# Fitting a nanobody to the helices and strands of an AAA domain

How does a binder hold a surface where greasy side chains lie next to charges and exposed backbone? Burying the nonpolar parts is favorable, but polar groups covered along the way need new partners. That was the problem posed by this site on an AAA domain-containing protein from Bacteroidota. All structures and binding effects described here came from computation, not from experiment.

Target sequence: MIQRLIKNNLEQALFKGKTILLIGPRQVGKTTLIKEILSGVDYLFLDGDDPLIRTYLNSPNTKEIETIIGQAKVIFIDEAQRIENIGLTAKIIHDQFKDVQLILSGSSALELKTNTHEPLTGRKWIYWSKLVLPHFWW

Starting nanobody (VHH) sequence: EVQLVESGGGLVQTGGSLRLSCTASGSLSRFNLMGWYRQVPGTQYELVAGISLLLTTNYEDSVKGRFTISRDNAKNTLYLQMNSLKPEDTGMYYCAGGYAGATGLSWGQGTQVTVSS

In silico complex, binder last:
Amino acid sequence: MIQRLIKNNLEQALFKGKTILLIGPRQVGKTTLIKEILSGVDYLFLDGDDPLIRTYLNSPNTKEIETIIGQAKVIFIDEAQRIENIGLTAKIIHDQFKDVQLILSGSSALELKTNTHEPLTGRKWIYWSKLVLPHFWW
Amino acid sequence: EVQLVESGGGLVQTGGSLRLSCTASGSLSRFNLMGWYRQVPGTQYELVAGISLLLTTNYEDSVKGRFTISRDNAKNTLYLQMNSLKPEDTGMYYCAGGYAGATGLSWGQGTQVTVSS
Repeated sequence: MIQRLIKNNLEQALFKGKTILLIGPRQVGKTTLIKEILSGVDYLFLDGDDPLIRTYLNSPNTKEIETIIGQAKVIFIDEAQRIENIGLTAKIIHDQFKDVQLILSGSSALELKTNTHEPLTGRKWIYWSKLVLPHFWW
Repeated sequence: EVQLVESGGGLVQTGGSLRLSCTASGSLSRFNLMGWYRQVPGTQYELVAGISLLLTTNYEDSVKGRFTISRDNAKNTLYLQMNSLKPEDTGMYYCAGGYAGATGLSWGQGTQVTVSS
């Protein structure tokens, strides 16, 4: 029930010119929710738990980001706090690839990393999945 | 779904060389990022080497100067040239890659590399 309310809000946020941040603890269902919203959409999934993903998203230039994105119009980066320079990477995607919807999910550390680049603060929607909240259901 | 198949593993003496190959069932150029992982049984997977579509490479410190990752889109194949092999290089080696529309990395089945003293 509450997951449906967050789902509706996230669906309405798609392609509105802002990066979407979904913040919450591991295993509260953030990944599943976003993949459900993107059902039937061709998206690029990048898992920040994967060392290959962290390695190539850590300090990319615009040309590397262009290559990683390829033809994708939706990019979902999960556990994005594990990527050292994710705030800068997200800013480049937002500023340079305006037809691409970026979605980041992760822990509260992700919010801090995306605030270290002040201009990104006006470029994102933040959702706290703890309000959807497995821990108030058990 | 694009499948990945590794080959070229085997038994080799310390100081020897092996070349691993990874062939994609579709076009290799669909993979934006690719890499070789390895695992010693009972341990976590570790990234050995990675390569982007722009051919930018990255290597784990313990293999730098000994291993070379490369991709040949015309042959639809990813390679790992392993030189100066050591017993600690023993493990199961996996090819992995990411592409649009995938729900995660695509993984091969693995190829065993055993380095004897």

Residues are numbered sequentially along each chain, not by an antibody scheme. At the start, the binder's CDR1, CDR2 and nearby framework lay against a helical patch that included target L52, Y56, E64 and I68, while CDR3 reached toward the strand bearing target Y43. Each mutant was built on the current lead and compared with it.

## CDR3 and the end of CDR2

The first mutant, G104Y in CDR3, was predicted to impair binding severely. Binder G104 had only grazed target F45, and with tyrosine there the complex could not be placed reliably. Glycine takes up little room and allows unusual backbone angles, and either property may have been needed.

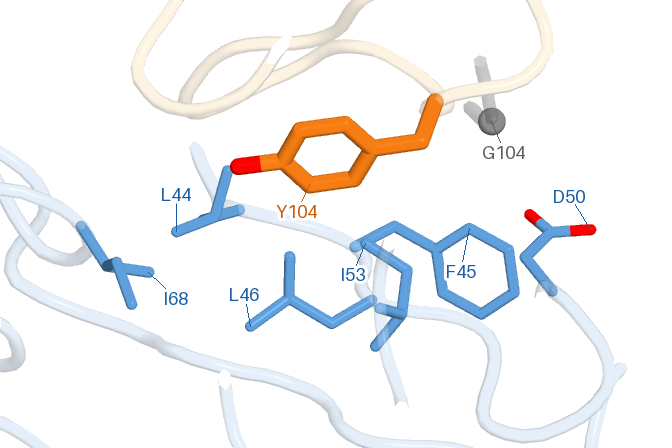
G104Y overlaid on the lead's pose near target F45, L46 and D50, with the old side chain gray, the new one orange and target residues blue. Dashes in these pictures mark polar contacts in a single prediction; some don't hold up in repeat predictions, and the text doesn't count them.

For N58M+G101S, predicted affinity was about that of the current lead. In CDR2, M58 kept the packing against target T55 and exchanged a backbone hydrogen bond to target Y56 for nonpolar contact. In CDR3, S101 lost the main-chain hydrogen bond with target Y43. Elsewhere, binder N32 gained a bond to the backbone of target T67, while binder Y37 lost its bond to target L52. Gains and losses may have canceled, and neither substitution was kept.

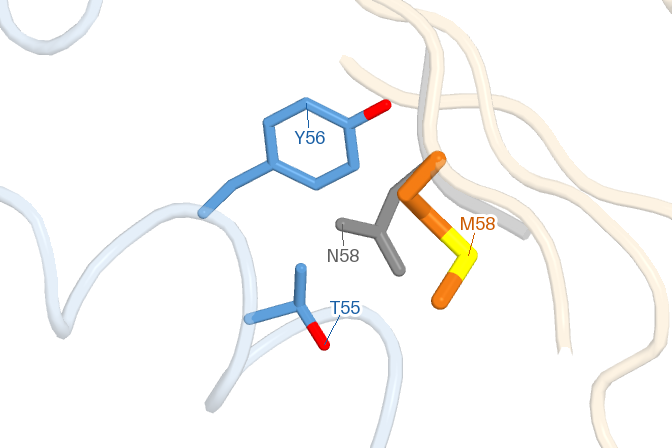
N58M beside target T55 and Y56.

## CDR1 and CDR2 along the helices

Modeled binding after N32D+L53D was greatly reduced, and no dependable pose emerged. In CDR1, N32 had packed on target I68 and hydrogen-bonded to its backbone, while L53 in CDR2 had rested on target T67. Aspartate lacks asparagine's hydrogen-bond donor and is costly to bury in place of leucine, so either substitution could have been responsible.

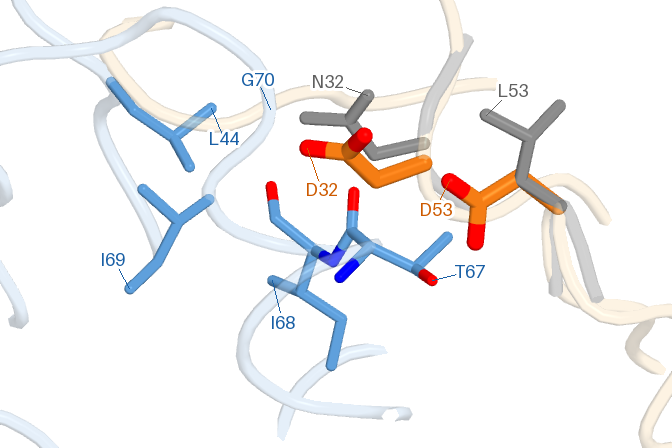
N32D+L53D overlaid on the lead's pose near target L44, T67 and I68.

Grafting G35Q onto the current lead sharply loosened its predicted grip. Binder G35, at the end of CDR1, had been in faint contact with target L52, and the glutamine mutant had no trustworthy placement. A long polar side chain probably found too little room there.

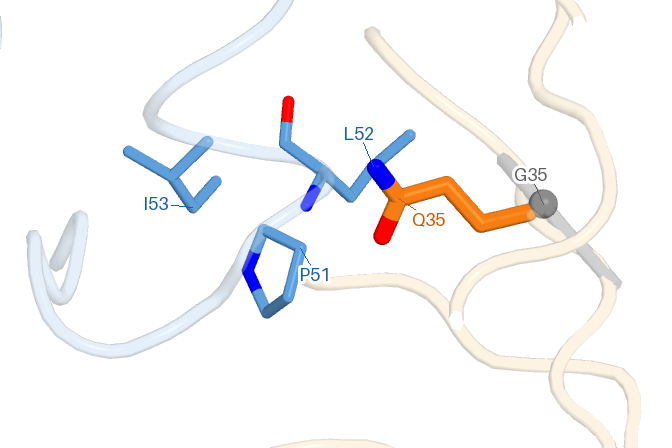
G35Q overlaid on the lead's pose near target P51, L52 and I53.

Following S52I, the binder was expected to bind far more weakly. In CDR2, S52 had packed against target Y56 and hydrogen-bonded to target E64. Isoleucine offers a carboxylate no partner and adds branched bulk, which may explain why the binding geometry became uncertain.

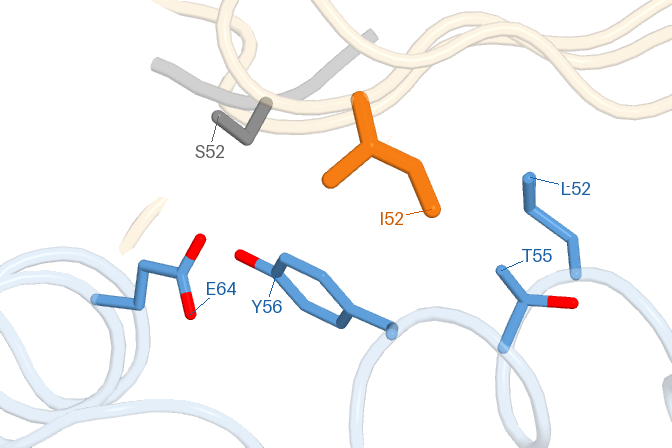
S52I with target L52, T55, Y56 and E64.

Given L33A+Y99L, computed binding dropped. In CDR1, L33 had bridged target L52, Y56 and I68, but alanine no longer reached I68. In CDR3, Y99 had brushed target L44, whereas leucine made no lasting contact.

The pose also shifted. Binder G50 and I51 lost their backbone bonds to target Y56, and binder Y37 left target P51. New contacts from binder N32, N58 and T103 apparently did not compensate. The shortened side chain at 33 was a plausible cause, though this pair could not establish that.

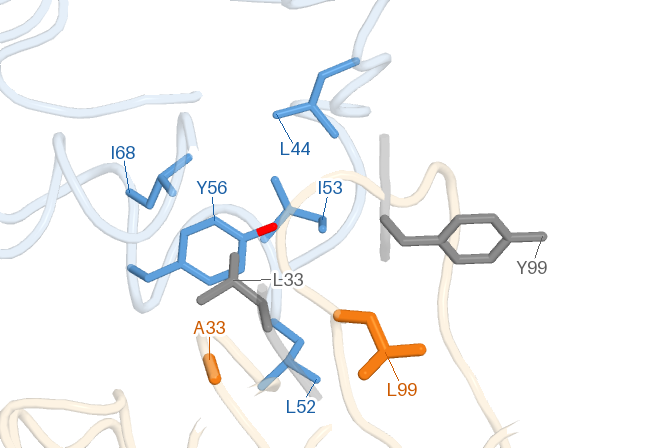
L33A+Y99L with target L44, L52, Y56 and I68.

## From the strand face to the helical patch

The next mutant carried T103M in CDR3, which appeared to leave modeled binding unaffected. T103 had made a backbone hydrogen bond to target K35. Methionine gave this up and only skimmed target F45, so a flexible nonpolar chain seemed to bring no net benefit. The starting design remained the current lead.

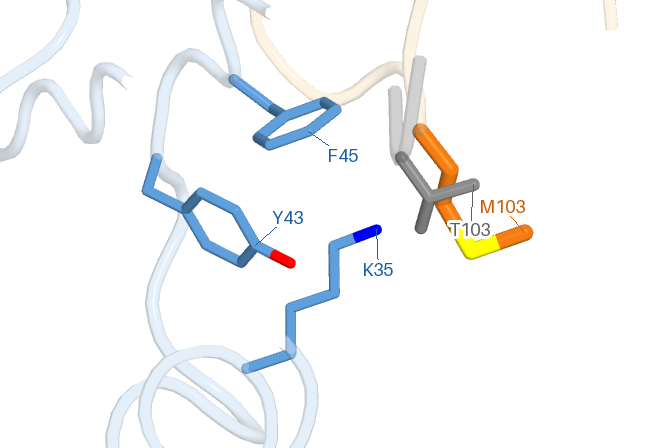
T103M near target K35, Y43 and F45.

Predicted affinity for G50T+L54D, both in CDR2, fell steeply, with no credible pose. Binder G50 had hydrogen-bonded through its backbone to target Y56, and binder L54 had lain across target K63, E64 and T67. Threonine may have crowded the approach to Y56, while aspartate would have replaced a nonpolar cover with a negative charge beside E64. The two effects could not be separated.

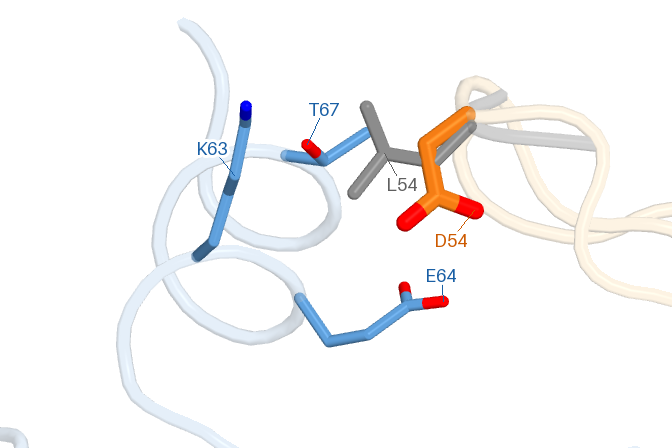
L54D overlaid on the lead's pose beside target K63, E64 and T67.

After G104L, computed binding was much reduced. The light touch of binder G104 on target F45 again gave way to an unresolved complex. Since an aromatic and an aliphatic replacement fared alike, this CDR3 position probably depended on glycine's size or flexibility.

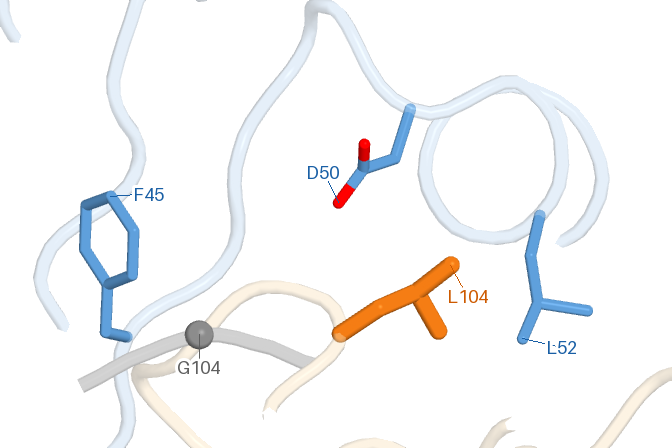
G104L overlaid on the lead's pose near target F45, D50 and L52.

Adding G35D+Y99W greatly weakened the predicted hold and left the pose undetermined. Binder G35 and Y99 had made only marginal contact, with target L52 and L44 respectively. Tryptophan's part was unknown, but the result echoed G35Q and fitted the idea that position 35 had little room for a polar side chain.

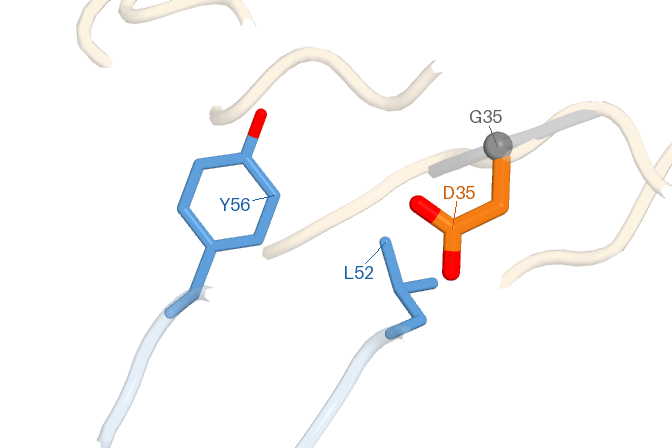
G35D overlaid on the lead's pose near target L52 and Y56.

With T103W, the binder was predicted to bind more strongly. Where threonine had offered a backbone hydrogen bond to target K35, tryptophan packed against target T31, K35, Y43, F45 and F76. Binder N58 lost its backbone bond to target Y56 in this model.

Methionine had made no difference at the same position, so hydrophobicity alone was an unlikely explanation. The broad, rigid indole ring seemed better shaped to span this aromatic cluster. T103W became the current lead.

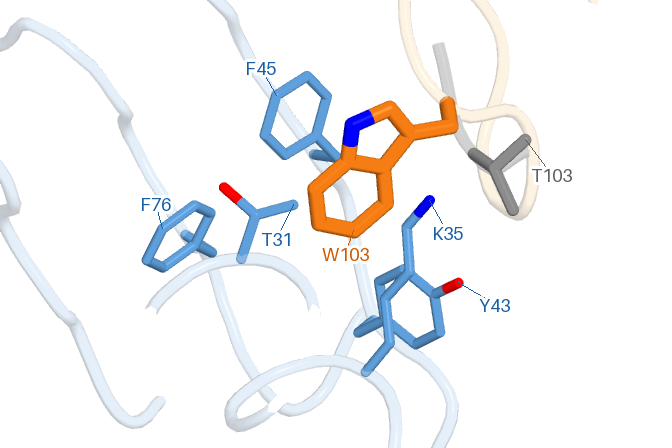
T103W among target T31, K35, Y43, F45 and F76.

## Around target E64, I68 and L44

Computed binding declined with I51L+T56E in CDR2. Binder L51 preserved the backbone bond to target Y56, as did binder E56. However, T56 had also packed on that tyrosine and hydrogen-bonded to target E64. Glutamate lost both interactions and brought its own negative charge close to E64. Repulsion was the likeliest explanation, although T56E was not tested alone.

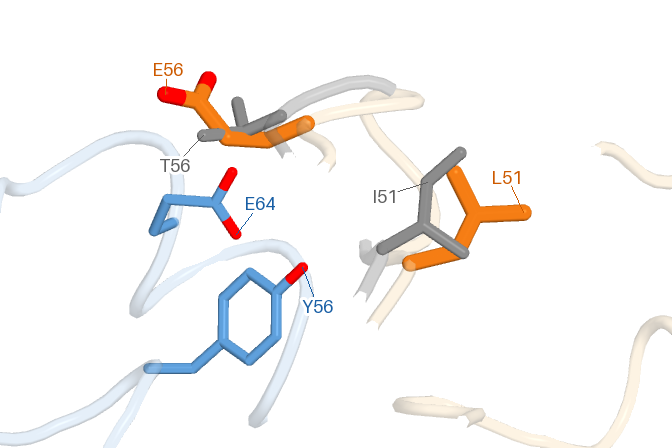
I51L+T56E with target Y56 and E64.

The pair N32M+G101A appeared to enhance modeled binding. In CDR1, methionine gave up asparagine's hydrogen bond to the backbone of target I68, but kept the packing there and extended it to target L44. In CDR3, alanine retained glycine's main-chain bond with target Y43 and added packing and further hydrogen bonding to that residue.

Both substitutions put nonpolar surface against suitable neighbors, and neither could be credited separately. They joined W103 in the current lead.

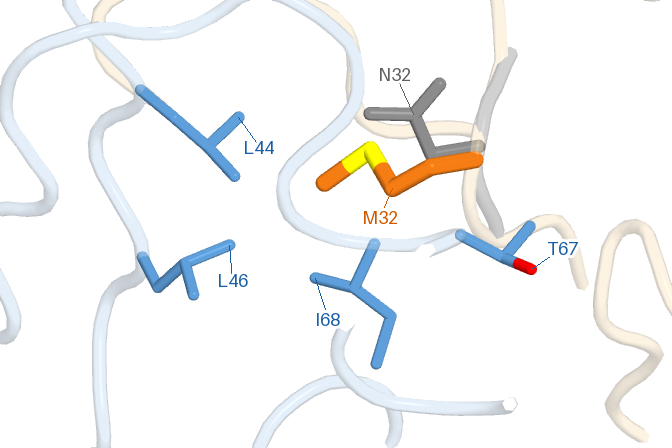
N32M beside target L44, L46, T67 and I68.

Predicted affinity for Y99R in CDR3 was an improvement over the current lead. Arginine, like tyrosine, made only glancing contact with target L44, and binder N58 lost some packing on target Y56. The contacts did not explain the gain. Y99R was carried forward.

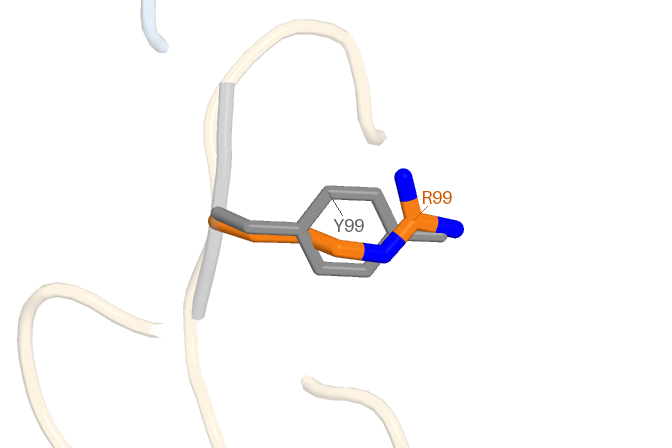
Y99R, with no target residue close enough to be drawn.

Introducing L33A alone caused a large loss of predicted binding. Binder L33 had still been bridging target L52, Y56 and I68, and without it no reliable pose was found. This supported the suspicion raised by L33A+Y99L, where the decline had been milder on a different background: the leucine probably filled a central space that alanine could not.

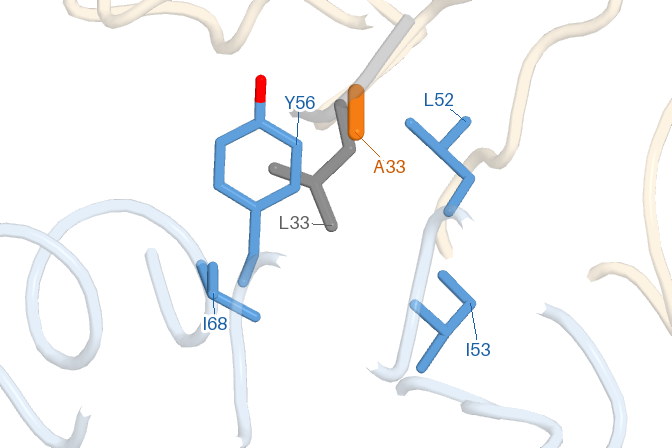
L33A with target L52, I53, Y56 and I68.

## The assembled interface

The best design overall carried N32M+Y99R+G101A+T103W. It was predicted to bind far better than the starting nanobody, with a confidently modeled interface. In that final model, binder W103 also hydrogen-bonded to target Y43, and binder N58 had its backbone bond to target Y56.

Final sequence: EVQLVESGGGLVQTGGSLRLSCTASGSLSRFMLMGWYRQVPGTQYELVAGISLLLTTNYEDSVKGRFTISRDNAKNTLYLQMNSLKPEDTGMYYCAGGRAAAWGLSWGQGTQVTVSS

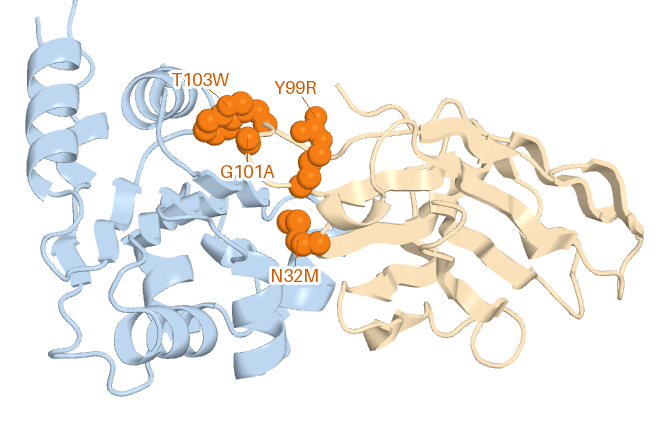
The final complex, with the target pale blue, the binder pale orange and the side chains that differ from the start as orange spheres.

## What this target wants from a binder

On the helical patch, the predictions favored a full-sized nonpolar side chain at binder position 33, with leucine spanning target L52, Y56 and I68. Framework Y37 and L47 covered target P51 and L52, and the CDR2 backbone hydrogen-bonded to target Y56. Near target E64, the favored arrangement was small hydroxyl donors at binder 52 and 56, with leucine at 54.

Toward the strands, the predictions favored a large aromatic at binder 103, against target Y43, F45 and F76. Methionine at 32 and alanine at 101 were favored as a pair, and arginine at 99 for reasons that remained unclear.

The models argued against replacing the glycines at binder 35 and 104, shrinking L33, or trading the hydroxyl at 52 for nonpolar bulk. Every mutant that added an acidic residue was also disfavored, though each carried a second substitution, and the case for avoiding negative charge was clearest beside target E64.